Reading a minibinder interface through its substitutions

The target is a xylose isomerase-like TIM barrel domain-containing protein.

Target sequence: MKIGVSLYSFYGYAQDNSLGVKGCIDKAAEWGIEGLDFIEVGLGYEDYLVYAADIKKHCVSAGIEPVCFCTGADFVNTPSGDIKSEIAKVKRNVDIAAVYGCKVMRHDVTGGFNSSIKVGRGYDNAIEIMVPAIREVTRYAEEKGVVTCVENHGFFSQDAARVEKLINAVNEKNFGALVDMGNFTCADEDSTKSVGLMAPYARHAHAKDFHIKSGSLDSPGEGWFNSRAGNYLRGSIIGHGNVAVRQCIDVLKRSGYNGYLAIEFEGMEDPLRGISVGFNNLKRYAGR

Starting minibinder, the first baseline: MKYRLFASESKRYIVERLLEELPDLDIDVEYDDEGSFREIKKYRKKGYIRVHFQGYLFFLYKE

Predicted starting complex, target first:
């Protein structure tokens, strides 16, 4: 497995004049990180194509591979009120992924139904709406040489069984999972069990770690958030938390996954420290 | 204290639910703005708080 990093992990440094996106790319390459995941930057489509081309050029110069473009989507609660408009937007993101040189694009699917909907609001109801849209997107993406995937991300579409059901309902060879080994704990799932279920569908993977405390304890205070069941979570340096990262990597390898493992750091520590320490641990866990 | 939240338009419904959970905070939301990259830089020096909601992480920048 090759080891990457998401620009999400640099957050403030990617948006600061001290480094910026290109400075973060250089830093990742300096550490020996092999690949990069991109996030949305709030540009209009034409400007974004120009920007993505420039960033790809910088990645080539730095010797780091563009891997995955991570984008949002909501096929259930379309902001424009029209699912066709959302499909068109996600297709434009496929074009941007291709210009970045990414072979993988992750899109979200929905955050769930509007609170006014009291019946017919389950995951199966959402699948009926989402499947035709996701099929259209991934077929378009295949023509562009881009694999599309859904991540276990956002409580509504975070459980391993829900994501597996969606992938199988879509039933397209060009559509799979971005498996984030840490994010299952936000839905109070055992990461090793959930990665075991999802590994056969993996087209990309995030390495992510959390500190986890029982919701029966007093709140640890600032920097902690609640899982769906009310346990306490805080982002961690990879190897410092409670996610069985090494075992999750072993499960991914055993399934035949040989893609990237991208660092997604969400801790309170300085991002440069959190990424570099996590990368050294991740190399050891991956037998590098 | 007044806050600014930058979000993708695809997260509009999640953000609307988030605002319902934070009625005591004065929050202005900016969706898919071409200036978001530069605007975040402007607010970053004033500080921010991190908010996790429904499996998503948001940043509320101090104005």
């Amino acid at each position: 497995m090759k080891i990457g990093v998401s620009l999400y992990s640099f957050y403030g440094y990617a948006q600061d004049n001290s480094l910026g996106v290109k400075g973060c790319i250089d830093k990742a390459a300096e550490w020996g990180i092999e690949g990069l995941d991109f996030i949305e930057v709030g540009l209009g489509y034409e400007d974004y194509l120009v920007y993505a081309a420039d960033i790809k050029k910088h990645c080539v110069s730095a010797g780091i591979e563009p891997v995955c473009f991570c984008t949002g989507a909501d096929f259930v609660n379309t902001p424009s009120g029209d699912i066709k408009s959302e499909i068109a937007k996600v297709k434009r993101n496929v074009d941007i992924a291709a210009v970045y040189g990414c072979k993988v694009m992750r899109h979200d699917v929905t955050g769930g139904f509007n609170s006014s909907i009291k019946v017919g609001r389950g995951y199966d109801n959402a699948i009926e709406i989402m499947v035709p849209a996701i099929r259209e997107v991934t077929r378009y993406a295949e023509e562009k040489g881009v694999v599309t995937c859904v991540e276990n991300h956002g409580f509504f579409s975070q459980d391993a069984a829900r994501v597996e059901k969606l992938i199988n309902a879509v039933n397209e060879k060009n559509f799979g999972a971005l498996v984030d080994m840490g994010n299952f704990t936000c839905a109070d799932e055992d990461s090793t069990k959930s990665v075991g279920l999802m590994a056969p569908y993996a087209r990309h993977a995030h390495a992510k770690d959390f500190h986890i405390k029982s919701g029966s304890l007093d709140s640890p205070g600032e920097g902690w958030f609640n899982s769906r069941a009310g346990n306490y979570l805080r982002g961690s340096i990879i190897g410092h938390g409670n996610v069985a990262v090494r075992q999750c990597i072993d499960v991914l390898k055993r399934s035949g996954y040989n893609g990237y493992l991208a660092i997604e750091f969400e801790g309170m520590e300085d991002p440069l420290r959190g990424i570099s320490v996590g990368f050294n641990n991740l190399k050891r866990y991956a037998g590098r | 204290m007044k806050y600014r939240l930058f979000a993708s338009e695809s997260k509009r419904y999640i953000v609307e639910r988030l605002l319902e959970e934070l009625p005591d905070l004065d929050i202005d939301v900016e969706y898919d703005d071409e200036g978001s990259f530069r605007e975040i830089k402007k607010y970053r020096k004033k500080g921010y708080i991190r908010v996790h909601f429904q499996g998503y992480l948001f940043f509320l920048y101090k104005e």

All structures and binding outcomes here are computed predictions, not laboratory measurements.

In the binder's second helix, E34 makes a backbone hydrogen bond with target G42, S36 has no steady partner, I40 grazes target Q15 and K41 rests against target D16. Would E34Y, S36N, I40F and K41L together boost affinity? No, predicted affinity goes down, and the baseline stays. The variant cannot be placed reliably on the target. Trading charges for larger or greasier side chains may suit this polar patch poorly, but no single substitution can be blamed.

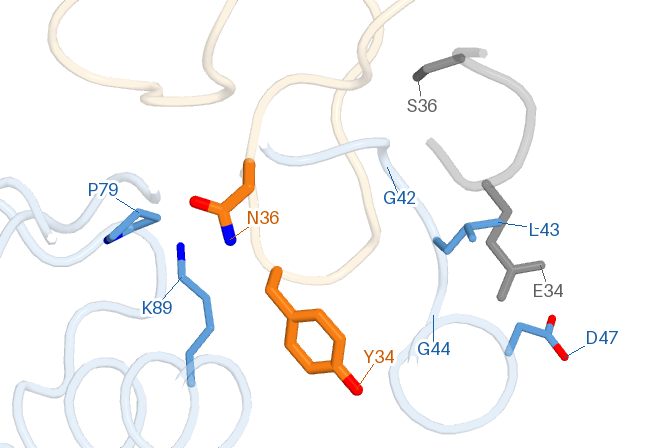
E34Y and S36N overlaid on the baseline pose, with old side chains gray, new ones orange and target residues, including G42, L43 and G44, blue. Throughout, dashed lines are the polar contacts of just the one model drawn; the description keeps to bonds found in a majority of the models.

Binder F37 lies against target Q15, which binder I40 also grazes. Binder G55 skirts target H153, G154, F155 and Q158, and binder L57 contacts target E266. Does combining F37Y, I40H, G55I and L57Q impair binding? Yes, modelled binding is impaired, and no dependable pose emerges. Adding polarity at hydrophobic positions could be costly, as could putting a branched side chain in a glycine loop.

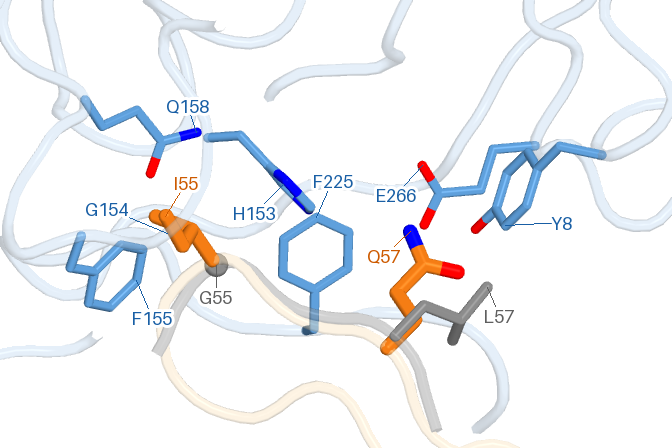
G55I and L57Q overlaid on the baseline pose near target H153, G154, F155 and E266.

F59, on the binder's fourth strand, only brushes target Y11. Is the F59V variant better, worse or tied? It is predicted to be worse. Its placement is uncertain, and so light a starting contact hardly explains the loss. The large ring may also support the binder's own fold.

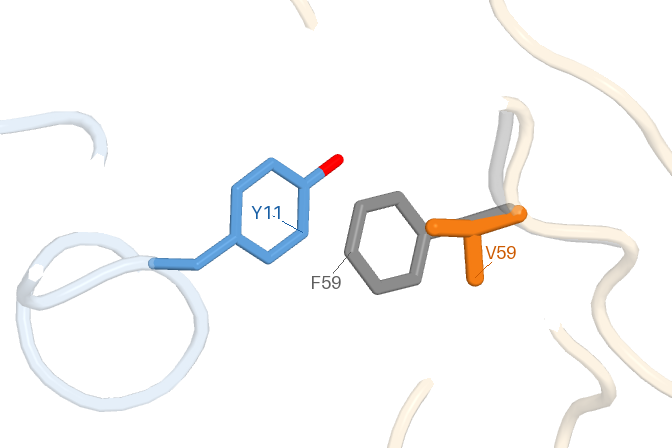
F59V overlaid on the baseline pose beside target Y11.

How does F59E, which replaces the same ring near target Y11 with an acid, affect affinity? Computed affinity decreases, again without a trustworthy pose. Since both a small hydrophobic residue and a charged one fall short, the position probably benefits from phenylalanine's size or aromatic face.

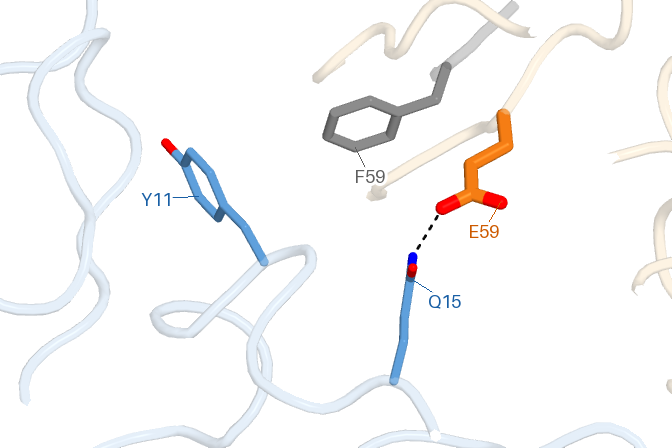
F59E with target Y11 and Q15.

Binder F37 leans on target Q15 from the second helix. Is it true that F37V would raise affinity? No, expected affinity falls. The variant has no well-defined position on the target, so contacts cannot explain why. One possibility is that valine, which branches close to the backbone, sits poorly in a helix.

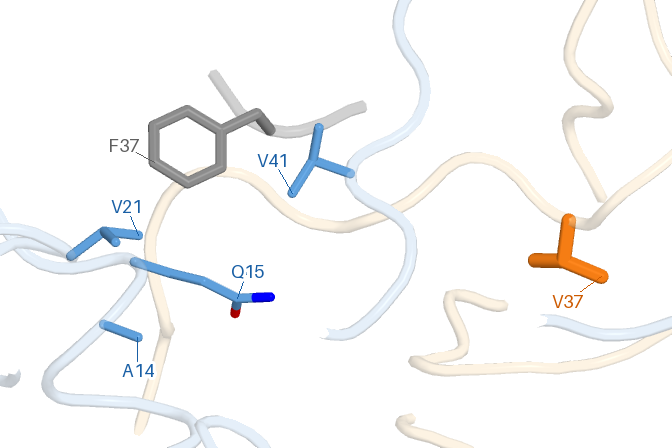
F37V overlaid on the baseline pose near target A14, Q15, V21 and V41.

On the binder's third strand, H52 touches target F225 and hydrogen-bonds to target E266, while binder E34 holds its backbone bond to target G42. Do E34W and H52Y together weaken binding? Yes, predicted binding weakens, and the docking is uncertain. Tyrosine may be too long to reproduce histidine's hydrogen bond, although the bulky tryptophan could equally be responsible.

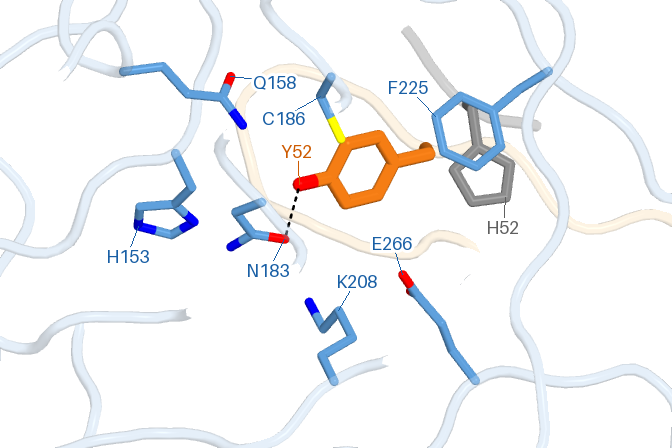
H52Y among target H153, K208, F225 and E266.

Binder Y56, on the fourth strand, sits against target H153 and G154, and binder I40 lightly touches target Q15. Does a variant with I40V and Y56H come out ahead, behind or level? It comes out behind in the prediction, with no reliable arrangement to inspect. Both substitutions shrink a side chain, so lost packing is a plausible cause.

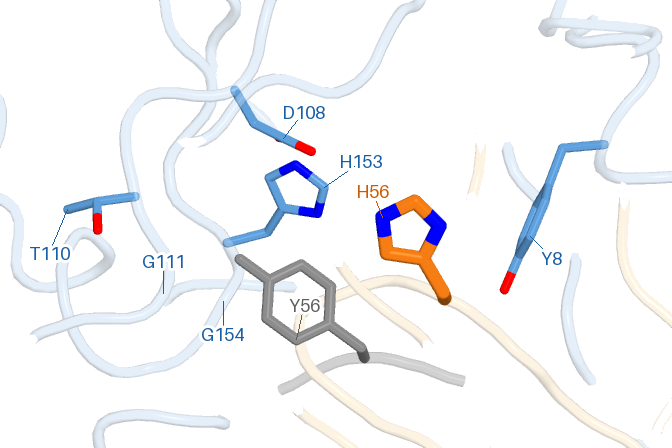
Y56H with target D108, H153 and G154.

Binder L57 lies against the acidic target residue E266. What does L57K do to affinity? Modelled affinity decreases, so the starting design is still the baseline. Lysine might seem a natural partner for glutamate, but no credible pose supports a salt bridge. Leucine probably supplies nonpolar packing that a charged group cannot replace.

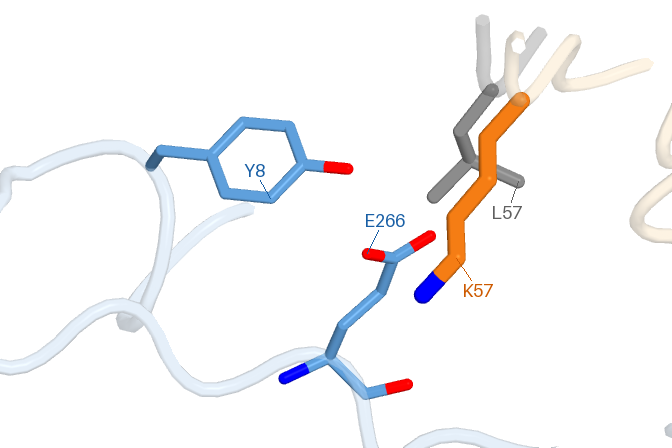
L57K overlaid on the baseline pose beside target Y8 and E266.

In the binder's first helix, Y13 contacts target N77 and N114. In its second, R44 touches target G12 and forms a salt bridge with target D16. Would Y13F and R44W boost affinity? Yes, predicted affinity goes up greatly, and this variant becomes the baseline.

Binder F13 now meets target N77 and P79, and binder W44 lies against target Y11 and G12. Binder K41 leaves target D16, but binder K45 takes over the salt bridge. The design seems to gain hydrophobic contact while keeping its charge pairing, though the credit cannot be divided between the substitutions.

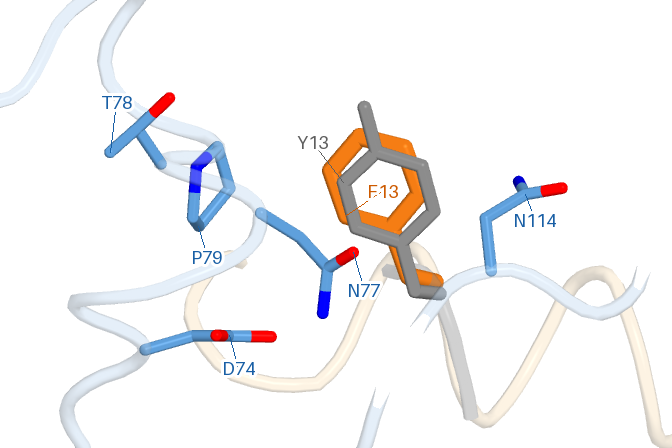
Y13F with target N77, P79 and N114.

Does F13Q, which removes the binder's ring from target N77 and P79, impair binding? Yes, computed binding is severely impaired, and F13 stays. Glutamine touches target N77 and N114 and hydrogen-bonds to the latter's backbone and side chain. Elsewhere, binder S8 loses its hydrogen bond to target E40, binder W44 leaves target Y11, and binder K45 loses its salt bridge. The ring may help seat the whole binder in a way that local polar bonds do not.

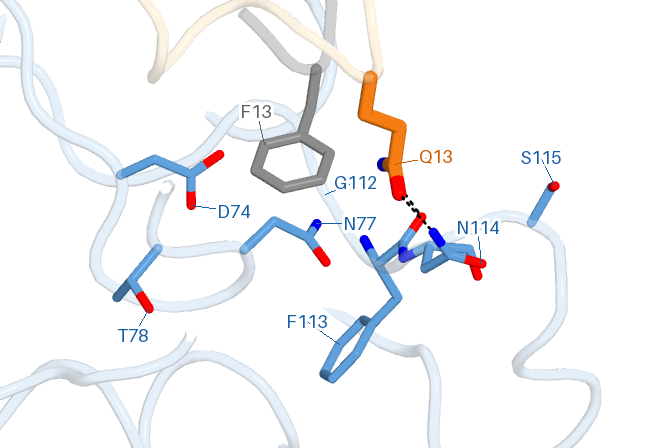
F13Q with target N77, F113 and N114.

In the current baseline, binder loop residue Q54 only skims target G154 and F155. Is Q54G better, worse or a tie? It is predicted to be better, and it joins the baseline. The glycine backbone hydrogen-bonds to the backbone of target G154 and to target Q158. Binder F37 gains contact with target V21, and binder R50 with target Y11 and M268, while binder S10 leaves target A73. Glycine's small size and flexibility probably let the loop fit more closely.

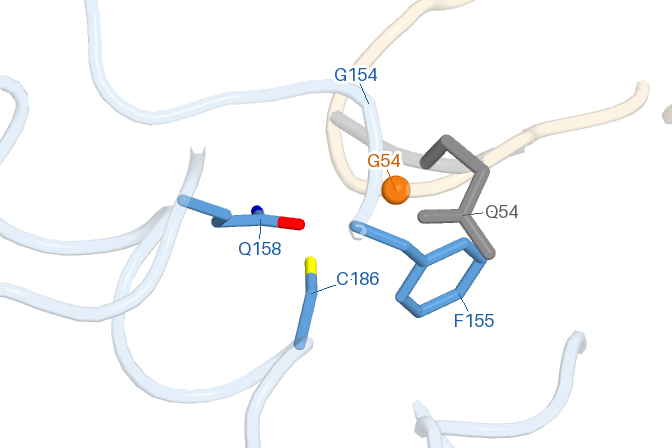
Q54G near target G154, F155 and Q158, with the earlier binder overlaid on the variant's pose.

Next to G54 and its bonds to target G154 and Q158, the backbone of binder G55 bonds to target K208. Binder I14 contacts target G111, and binder E34 meets target G42 and G44. How do I14N, E34Y, G54T and G55N together affect affinity? Expected affinity drops sharply, and the baseline holds.

Binder N14 scarcely reaches target G111, while binder Y34 keeps the backbone bond and touches target L43. Binder T54 and N55 both rest on target F155, and N55 also touches target C186 and bonds to target Q158. However, the loop's earlier backbone bonds vanish, as does the bond from binder H52 to target E266. Added side chains may hold the loop backbone away, though their effect is not isolated.

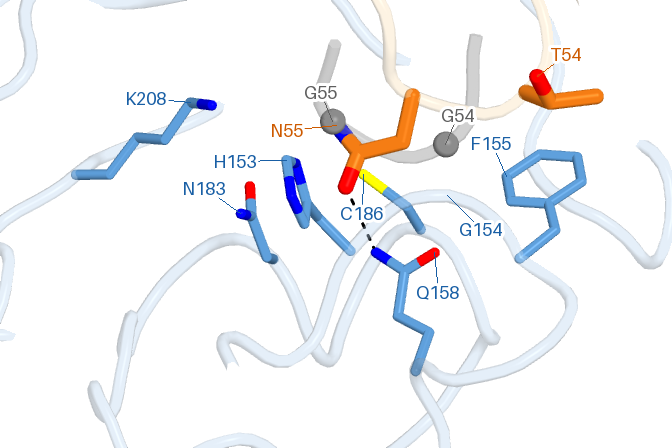
G54T and G55N with target G154, F155, Q158, C186 and K208.

Binder loop residue E9 grazes target P79 and K89, while binder E34 bonds to the target G42 backbone and touches target G44. Is it true that E9F with E34D would raise affinity? No, modelled affinity falls steeply, and neither is kept. Binder F9 settles against target P79, but binder D34 loses the backbone bond. Binder S8 also loses its bond to target E40, and binder F13 leaves target N77 and N114. Aspartate may alter the helix locally, or the new ring may shift the binder.

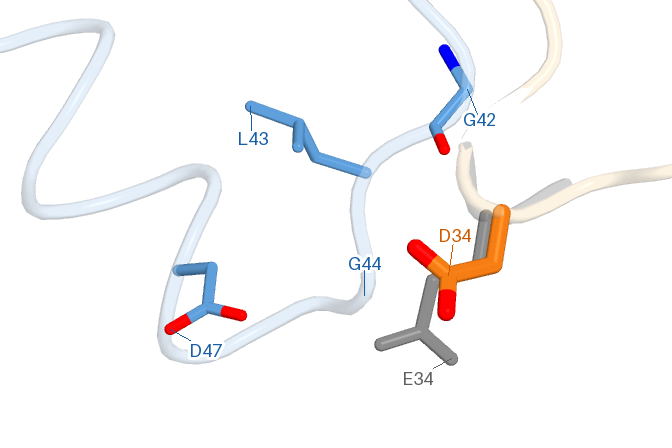
E34D with target G42, L43 and G44.

Binder K11 brushes target D108, and binder F37 nestles among target A14, Q15, V21 and V41. Binder K41 touches target Q15 and bonds to target N17. Binder R50 lies along target Y11, G267 and M268 and bonds to the target E266 backbone. Do K11Y, F37S, K41R and R50M together impair binding? No, they improve predicted binding, and all enter the baseline.

The binder's new Y11 rests on target T71 and G72 and hydrogen-bonds to target R106, while neighbouring binder S10 gains bonds to target E40 and K89. Binder R41 keeps the bond to target N17 and adds one to the target Q15 backbone. Binder M50 fits against target Y11, E266, G267 and M268, suggesting that this patch needs no positive charge. Binder S37 hardly reaches target Q15 and binder F13 sheds some contacts, so the gains may be masking a cost.

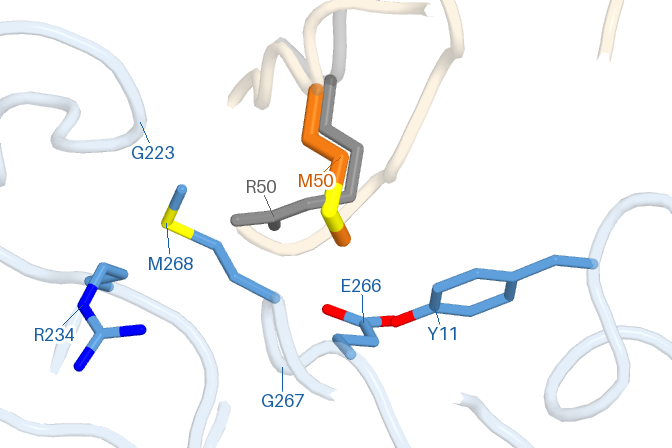
R50M with target Y11, E266, G267 and M268.

Binder K45 forms the salt bridge with target D16, and binder G54 bonds through its backbone to target G154 and Q158. Is the variant with K45F and G54P better, worse or tied? It is predicted to be far worse, with no convincing pose. Phenylalanine cannot form a salt bridge, and proline restricts the backbone and lacks an amide hydrogen, so either could account for the loss.

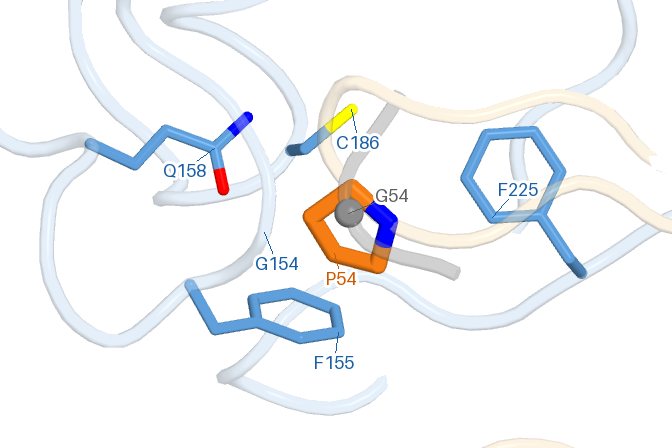
G54P overlaid on the baseline pose near target G154, F155 and Q158.

The best design carries K11Y, Y13F, F37S, K41R, R44W, R50M and Q54G. It is predicted to bind far better than the start, with a confidently modelled interface.

Final sequence: MKYRLFASESYRFIVERLLEELPDLDIDVEYDDEGSSREIRKYWKKGYIMVHFGGYLFFLYKE

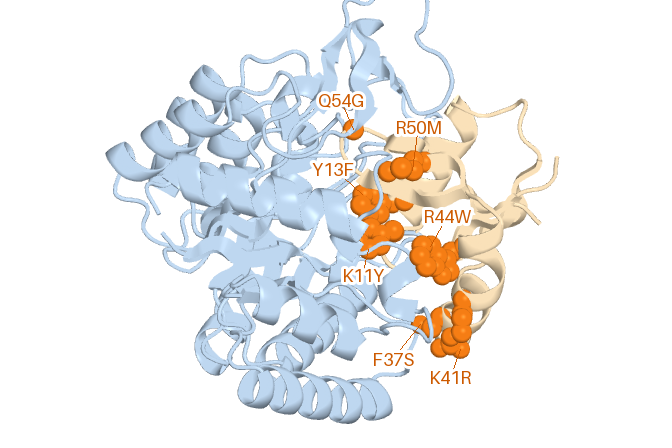
The final complex, with the target pale blue, the binder pale orange and side chains that differ from the start as orange spheres.

Against this target, the predictions favor aromatic and hydrophobic side chains backed by polar bonds. In the final model, binder F13 lies against target A73, D74, D108, T110 and G111, binder Y11 reaches target R106, and binder W44 covers target G12, Y13 and D16. Binder M50, L57 and F59 surround target Y11. For polar partners, binder R41 bonds to target Q15 and N17, binder K45 pairs with target D16, binder H52 bonds to target E266, and binder Y56 to target D108 and H153. The binder's small S8 and S10 bond to target E40.

The predictions also favor close backbone contact, with glycines at binder positions 54 and 55 and binder E34 beside target G42. The clearest evidence, from single substitutions, supports G54 and argues against glutamine at 13, valine at 37, lysine at 57, and valine or glutamate at 59. More tentatively, the combined variants argue against crowding or stiffening the glycine loop and against replacing binder E34, K45, H52 or Y56.